# A minibinder against bacterial uracil-DNA glycosylase

Let's begin with the surface our binder covers: a mostly nonpolar patch of strands, loops and helix, with charged residues at its edge. It belongs to a bacterial uracil-DNA glycosylase, an enzyme that removes uracil from DNA. All structures and binding effects here are inferred by computation, not observed in experiments.

Here is the target: MHSCQSVMERVALIEAPGERGLRHERLIEAVQACQRCPTMDGRRRVLGRTNGPPDARVMFIAEAPGRRGGEVTGVPLTRDQSGRRFAHLLALAGLTRARVFITNAVLCNPRRPNGANRPPSAAEVRACSGWLRAQIALIDPLVVVTLGATALRALALIEPYPYRLRDCVAQPLPWNGRILVPLYHPSPRAGLSRSYREQEADFARLRDILAGLPAYRVAQG

And here is the starting binder, a helical chain of 63 residues: MKKLFKIFFKEPTGETLRKIRKKIRKKSGSVRKKLKKYFKKQMKKQGVSKALIKVYIFLLFGK

Modelled complex:
């Protein structure tokens, strides 16, 4: 009796978030109520506490949730092949999900009529860009890492830049008062343009870039 | 200059970077030039890559 109630009370007494955490909760609530895209009716709004800590210094921005990934789990880049590849690549960069913020340019899973994943339209990216801007303002990351061309293009809606993904892959660039590192998306489709082996090298380069940041330095091995 | 670099380099966040950029931009041209040289030297000493130093210098000093 007491044991059951005590367990429930411990779960119910999860500590309230700090000031930045409260702003994060309010943003999640607003996103969860979003109706901007008729094409996304019935889709999960993939933004929650599991995207990462609100004080993360590195933010990853992918394209959109996958139908068997973030749409199912509520957590970006999980469960599907892209998520499994990303987990491996993240480890190569010397990072863990606990230390980074991970999101998408479009927070809902875009689908073709036959139910397959599709890229988000330019209109959908524009409609969701206010949420991306709000996340960047809230988290205020020093490093922004884009995963694929769609995520990189979404940043131009916030602040224009002269970069092209294929010319700048895995290089640190100034953007928005921050360090931008454009990378390819870990999806199997992106692997046709940037092989998984090449992406492993790109994430190793990301690790080297982060070693220039004391909070993310890897122990000398 | 040492104190300012430590604040920048120990806990670089978007907010910290902006605060330090503001302090740098209030300095005279001659002081900013000396700070720029000092920051480059210290980052190189800390093992920061040439590419990343260039980005940091742009973000802090504008060039």
């Amino acid at each position: 009796m007491h044991s059951c109630q005590s367990v429930m009370e411990r779960v119910a007494l999860i500590e309230a978030p700090g000031e930045r955490g409260l702003r994060h909760e309010r943003l999640i609530e607003a996103v969860q109520a979003c109706q901007r895209c008729p094409t996304m009716d019935g889709r999960r709004r993939v933004l929650g506490r599991t995207n990462g800590p609100p004080d993360a210094r590195v933010m990853f921005i992918a394209e959109a949730p996958g139908r068997r990934g973030g749409e199912v789990t509520g957590v970006p880049l999980t469960r599907d092949q892209s998520g499994r590849r990303f987990a491996h690549l993240l480890a190569l960069a010397g990072l863990t999900r606990a230390r980074v913020f991970i999101t998408n340019a479009v927070l809902c899973n875009p689908r073709r009529p036959n139910g397959a994943n599709r890229p988000p339209s330019a209109a959908e990216v524009r409609a969701c860009s206010g949420w991306l801007r709000a996340q960047i303002a809230l988290i205020d990351p020093l490093v922004v890492v884009t995963l694929g061309a769609t995520a990189l293009r979404a940043l131009a809606l916030i602040e224009p830049y002269p970069y092209r993904l294929r010319d700048c892959v895995a290089q640190p660039l100034p953007w928005n008062g921050r360090i931008l590192v454009p990378l390819y998306h870990p999806s199997p489709r992106a692997g046709l343009s940037r092989s998984y082996r090449e992406q492993e090298a790109d994430f190793a380069r990301l690790r080297d870039i982060l070693a220039g940041l004391p909070a993310y330095r890897v122990a000398q091995g | 200059m040492k104190k300012l670099f430590k604040i920048f380099f120990k806990e670089p966040t978007g907010e910290t970077l902006r605060k330090i950029r503001k302090k740098i931009r209030k300095k005279s041209g001659s002081v900013r030039k000396k700070l720029k040289k000092y920051f480059k030297k210290q980052m190189k000493k800390q093992g920061v890559s040439k590419a990343l130093i260039k980005v940091y210098i742009f973000l802090l000093f504008g060039k």

Each candidate is made from the best design so far and compared with it. Mutations are always in the binder.

## Helix 4 and the target's strands

We start with Leu59Ser. This leucine, in helix 4, rests against the target's Pro174, Gly177 and Arg178. The variant's predicted affinity is far lower, and no reliable bound arrangement emerges. Serine is probably too small and polar to cover that surface.

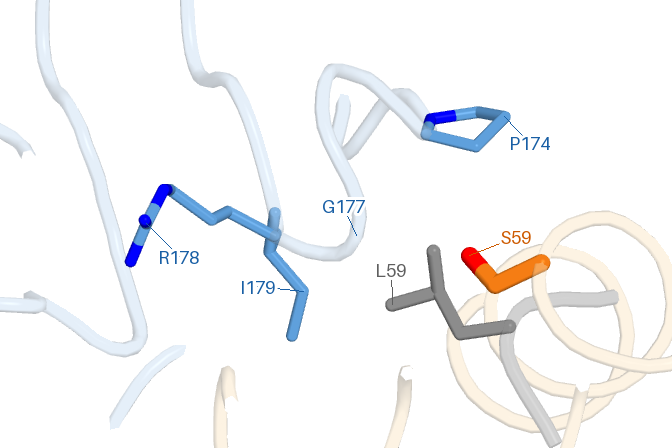
Leu59Ser near Pro174, Gly177 and Arg178, with the old side chain gray, the new one orange and target residues blue. The close-ups each come from a single predicted structure, whose polar contacts are dashed; a bond that most other predictions lack is treated as absent in the text.

One turn back, we try Val55Lys. The valine nestles among the target's Pro172, Leu173, Pro174 and Ile179. In the model, the change seems to hurt badly, leaving the binder's placement uncertain. Burying a charge among nonpolar groups is likely costly.

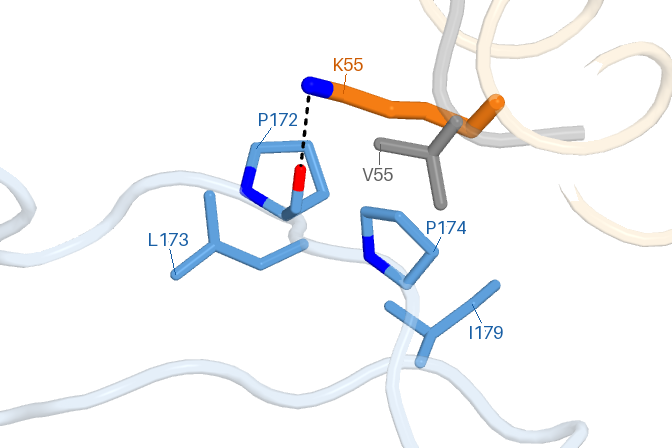
Val55Lys beside the target's Pro172, Leu173, Pro174 and Ile179.

What about Val55Met, at that same spot? There is reason to expect much weaker binding, again without a dependable complex. Methionine is nonpolar, so charge cannot be the whole story. Both replacements are long, and the site probably suits something compact.

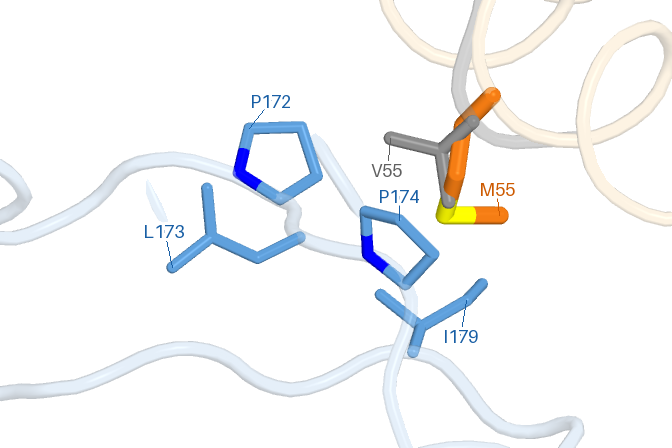
Val55Met beside the target's Pro172, Leu173, Pro174 and Ile179.

## Helices 1 and 2 and the adjoining surface

Arg18Ala takes us to helix 2, where the arginine forms a salt bridge with the target's Asp140 while lying near its similarly charged Arg178. Predicted affinity is far lower. Alanine makes no lasting contact, suggesting that the bridge outweighs any repulsion.

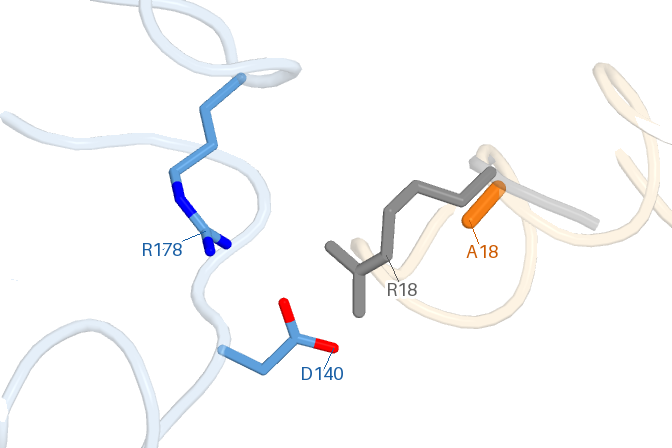
Arg18Ala with the target's Asp140 and Arg178.

The next candidate combines Phe9Asn and Gly14Ala. Phe9, in helix 1, lies on the target's Pro214, while Gly14, in helix 2, grazes its Asp140 and Leu142. The pair seems to help predicted binding, and we carry both forward.

Ala14 now sits against Asp140, and Asn9 only brushes Pro214 and Ala215. Elsewhere, the binder's Pro12 loosens from Leu142, its Leu52 leaves Ile179, and its Gln46 loses a backbone hydrogen bond to Arg217. Alanine may steady the helix and fill a gap, but we cannot apportion the credit.

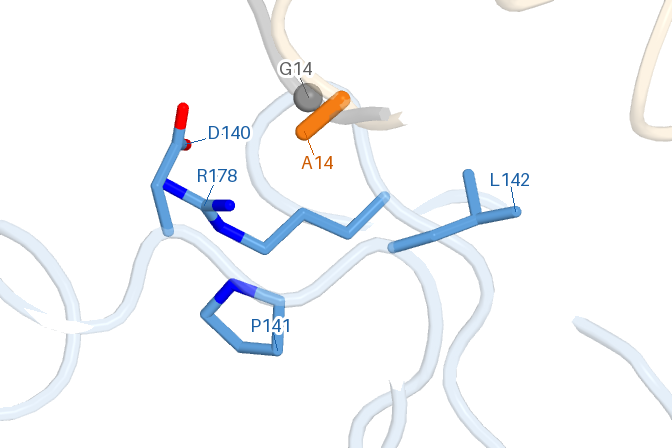
Gly14Ala among the target's Asp140, Pro141, Leu142 and Arg178.

Glu11Trp replaces a loop glutamate that now forms a salt bridge with the target's Arg57. We can expect binding to be neither stronger nor weaker, so we keep glutamate. Tryptophan leans on Arg57 instead, perhaps trading one modest interaction for another.

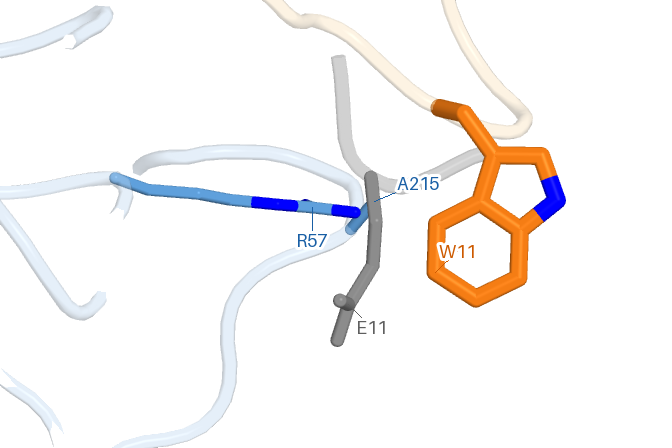
Glu11Trp near the target's Arg57 and Ala215.

Now Phe8Lys, in helix 1, where the ring lies against the target's Pro214. The computed affinity drops sharply, and the binder finds no convincing position. Aromatic rings stack well on proline, and a flexible, charged chain is probably a poor substitute.

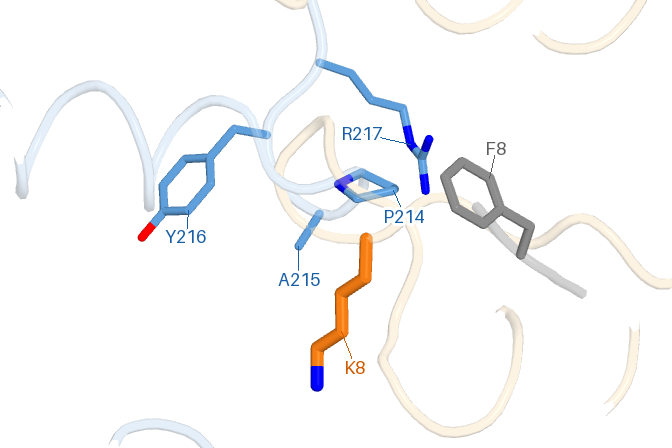
Phe8Lys, overlaid on the earlier design's pose, near the target's Pro214, Ala215 and Tyr216.

## Around Gly212 and Pro214

Val48Ile enlarges a loop residue that just skims the target's Gly212. The change seems to do essentially nothing to predicted binding, and valine stays. Isoleucine holds no steady contact, although the binder's Leu52 regains Ile179. This position looks peripheral.

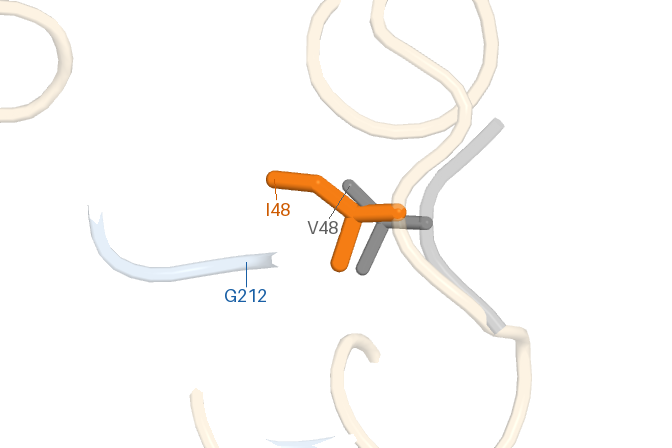
Val48Ile near the target's Gly212.

Phe8Tyr returns us to the ring on the target's Pro214. Binding is expected to stay about the same, so phenylalanine remains. Tyrosine still covers the proline, supporting the idea that the ring matters. Meanwhile, the binder's Leu52 regains Ile179 and its Glu11 loses the bridge to Arg57.

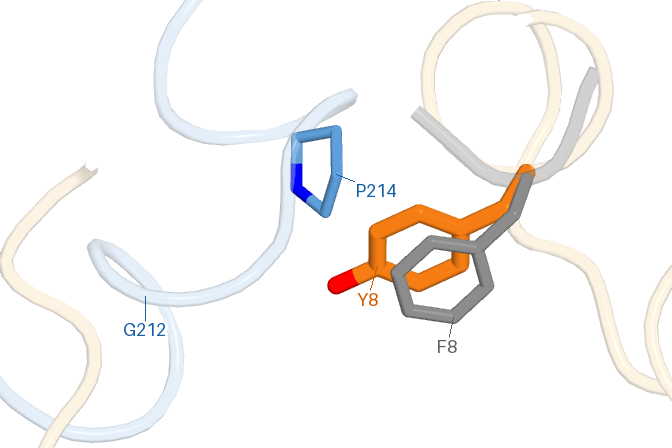
Phe8Tyr with the target's Gly212 and Pro214.

Next come Ala14Phe and Val48Ser together, replacing the alanine against the target's Asp140 and the valine skimming its Gly212. Predicted affinity is far lower. Yet Phe14 reaches Asp140, Gly177 and Arg178, and Ser48 hydrogen-bonds to the backbone of Gly212. These added contacts don't explain the loss, and neither mutation is tested alone.

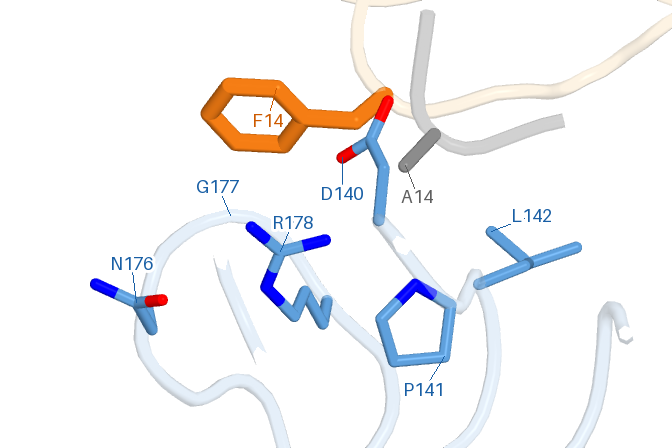
Ala14Phe near the target's Asp140, Gly177 and Arg178.

## Helices 2 and 4 and the loop at position 12

Arg18Tyr with Phe58Pro changes both the partner of the target's Asp140 and a helix 4 ring resting on its Pro174. The combination seems to hurt modelled binding severely, and no trustworthy complex forms. Tyrosine cannot make the salt bridge, and proline tends to break helices, so either could be responsible.

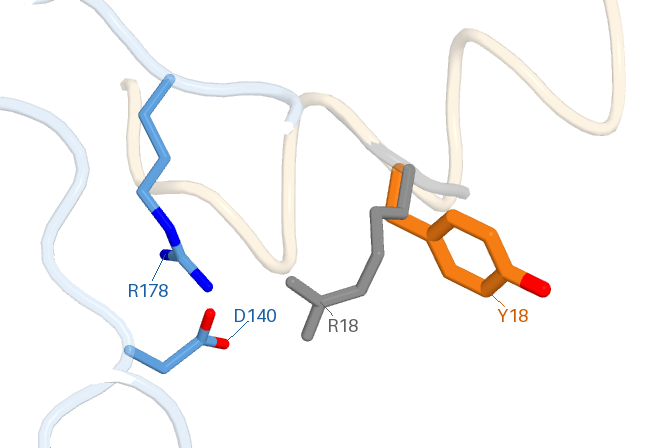
Arg18Tyr, overlaid on the earlier design's pose, with the target's Asp140 and Arg178.

Leu52Ser alters a helix 4 leucine that currently presses against the target's Gly212. There is reason to expect far weaker binding. The binder shifts to a different pose, with serine hydrogen-bonded to the backbone of Gly177. Leucine's nonpolar bulk may help hold the original arrangement.

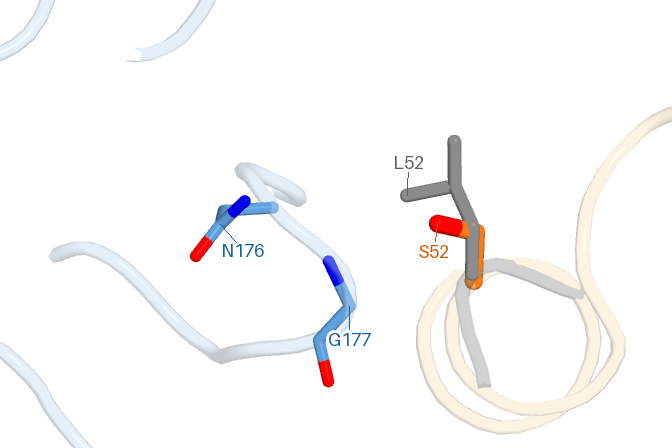
Leu52Ser, with the old binder overlaid on the new pose, near the target's Asn176 and Gly177.

With Leu17Met, we change the helix 2 residue lying on the target's Leu142. Predicted affinity is about the same, and we keep leucine. Methionine meets Leu142 only lightly, so a snug fit here may be optional.

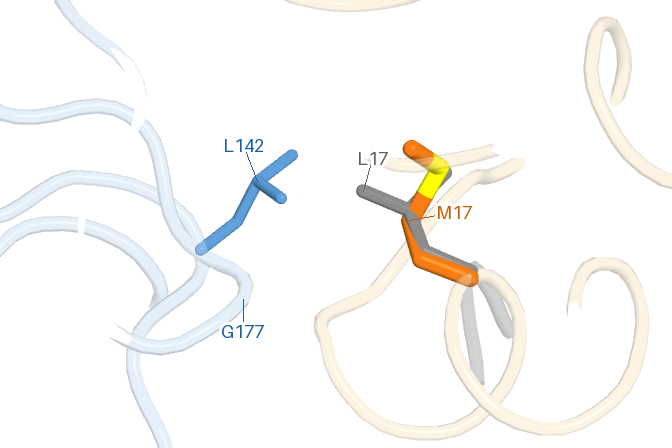
Leu17Met near the target's Leu142 and Gly177.

Now take Pro12Glu with Leu52Lys. The loop proline brushes the target's Leu142 and Pro214, and the leucine sits on its Gly212. The pair seems to hurt predicted binding greatly, with no credible docking. Both put charge near nonpolar surface, and this candidate cannot separate their effects.

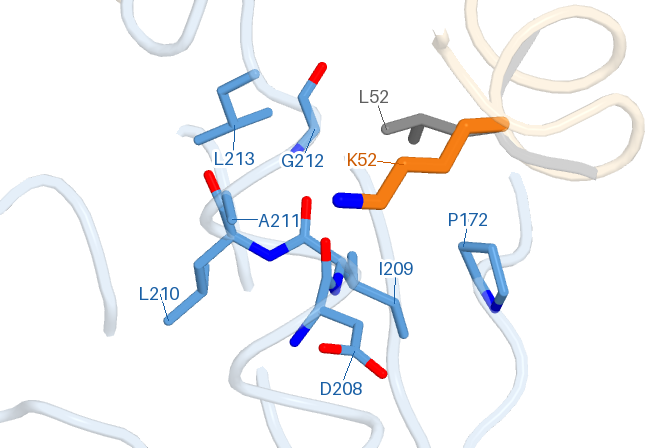
Leu52Lys, overlaid on the earlier design's pose, near the target's Pro172, Ile209 and Gly212.

Glu11Pro with Leu17Ala replaces the partners of the target's Arg57 and Leu142. We can expect weaker binding. Pro11 merely grazes Arg57 and Ala215, and Ala17 loses steady contact. The binder's Pro12 gains Leu142 and Leu213 and its Leu52 gains Pro172, but its Leu59 slips off Pro174. Either a stiffer loop or the smaller side chain might be the cause.

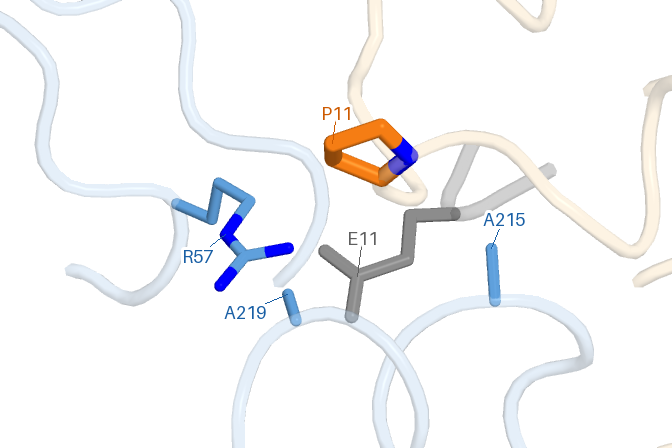
Glu11Pro near the target's Arg57 and Ala215.

Lys10Arg with Leu52Tyr changes a helix 1 lysine with no stable target contact, plus the leucine on the target's Gly212. Computed affinity is far lower. Arg10 skims Pro214 and Ala215, while Tyr52 spreads across Ile179, Ile209, Gly212 and Leu213. The ring may be too bulky, though the contacts don't establish that, and the arginine could contribute.

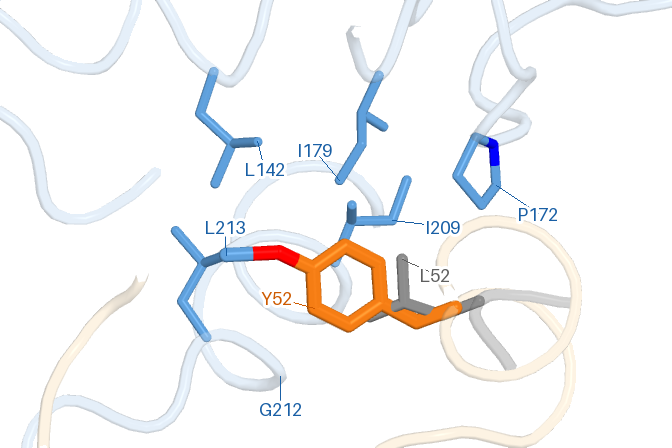
Leu52Tyr near the target's Ile179, Ile209, Gly212 and Leu213.

Pro12Ala changes only the loop proline that brushes the target's Leu142 and Pro214. It seems to help predicted binding, and we carry it forward. Ala12 settles against Pro214 and makes a backbone hydrogen bond to the target's Arg57, while the binder's Glu11 gives up its salt bridge. Removing proline's ring probably lets the loop fit more closely.

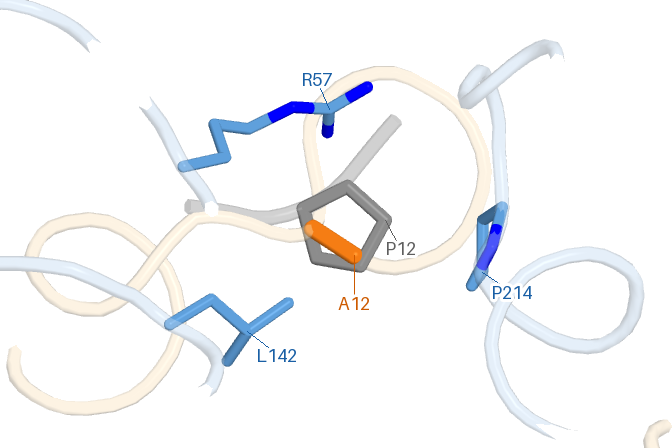
Pro12Ala with the target's Arg57, Leu142 and Pro214.

Then we try Leu52Lys alone, with the leucine now touching the target's Pro172, Ile179 and Gly212. There is reason to expect much weaker binding, and the model cannot place the binder reliably. A charge likely fits this nonpolar site poorly, which could also account for the earlier pairing with Pro12Glu.

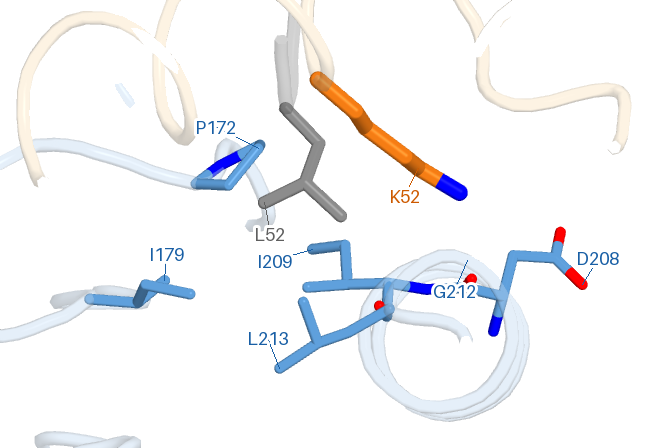
Leu52Lys near the target's Pro172, Ile179 and Gly212.

## What this target wants

The best design overall carries Phe9Asn, Pro12Ala and Gly14Ala. It is predicted to bind far better than the start, with a confidently modelled interface.

Here is its sequence: MKKLFKIFNKEATAETLRKIRKKIRKKSGSVRKKLKKYFKKQMKKQGVSKALIKVYIFLLFGK

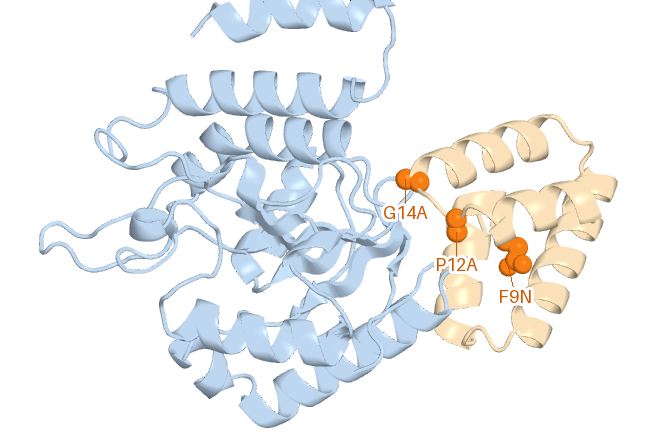
The final complex, with the target pale blue, the binder pale orange and side chains that differ from the start as orange spheres.

So what do the predictions favor? First, a nonpolar face on helix 4, covering the target from Pro172 to Ile179 and reaching its Gly212. That means a compact valine at binder position 55 and leucines at 52 and 59, flanked by Ala51, Tyr56 and Phe58, whose individual contributions are untested.

Second, they favor an aromatic ring at binder position 8 against the target's Pro214, and arginine at 18 to pair with its Asp140. Alanine suits position 12, and alanine at 14 is favored in company with asparagine at 9. There is more latitude at 11, 17 and 48, where tryptophan, methionine and isoleucine, respectively, are tolerated.

They argue against lysine at 8, 52 or 55, serine at 52 or 59, methionine at 55, and losing the arginine at 18. And be wary of adding bulk simply to touch more of the target: the candidates carrying large rings at 14 or 52 do just that, yet are predicted to bind far worse.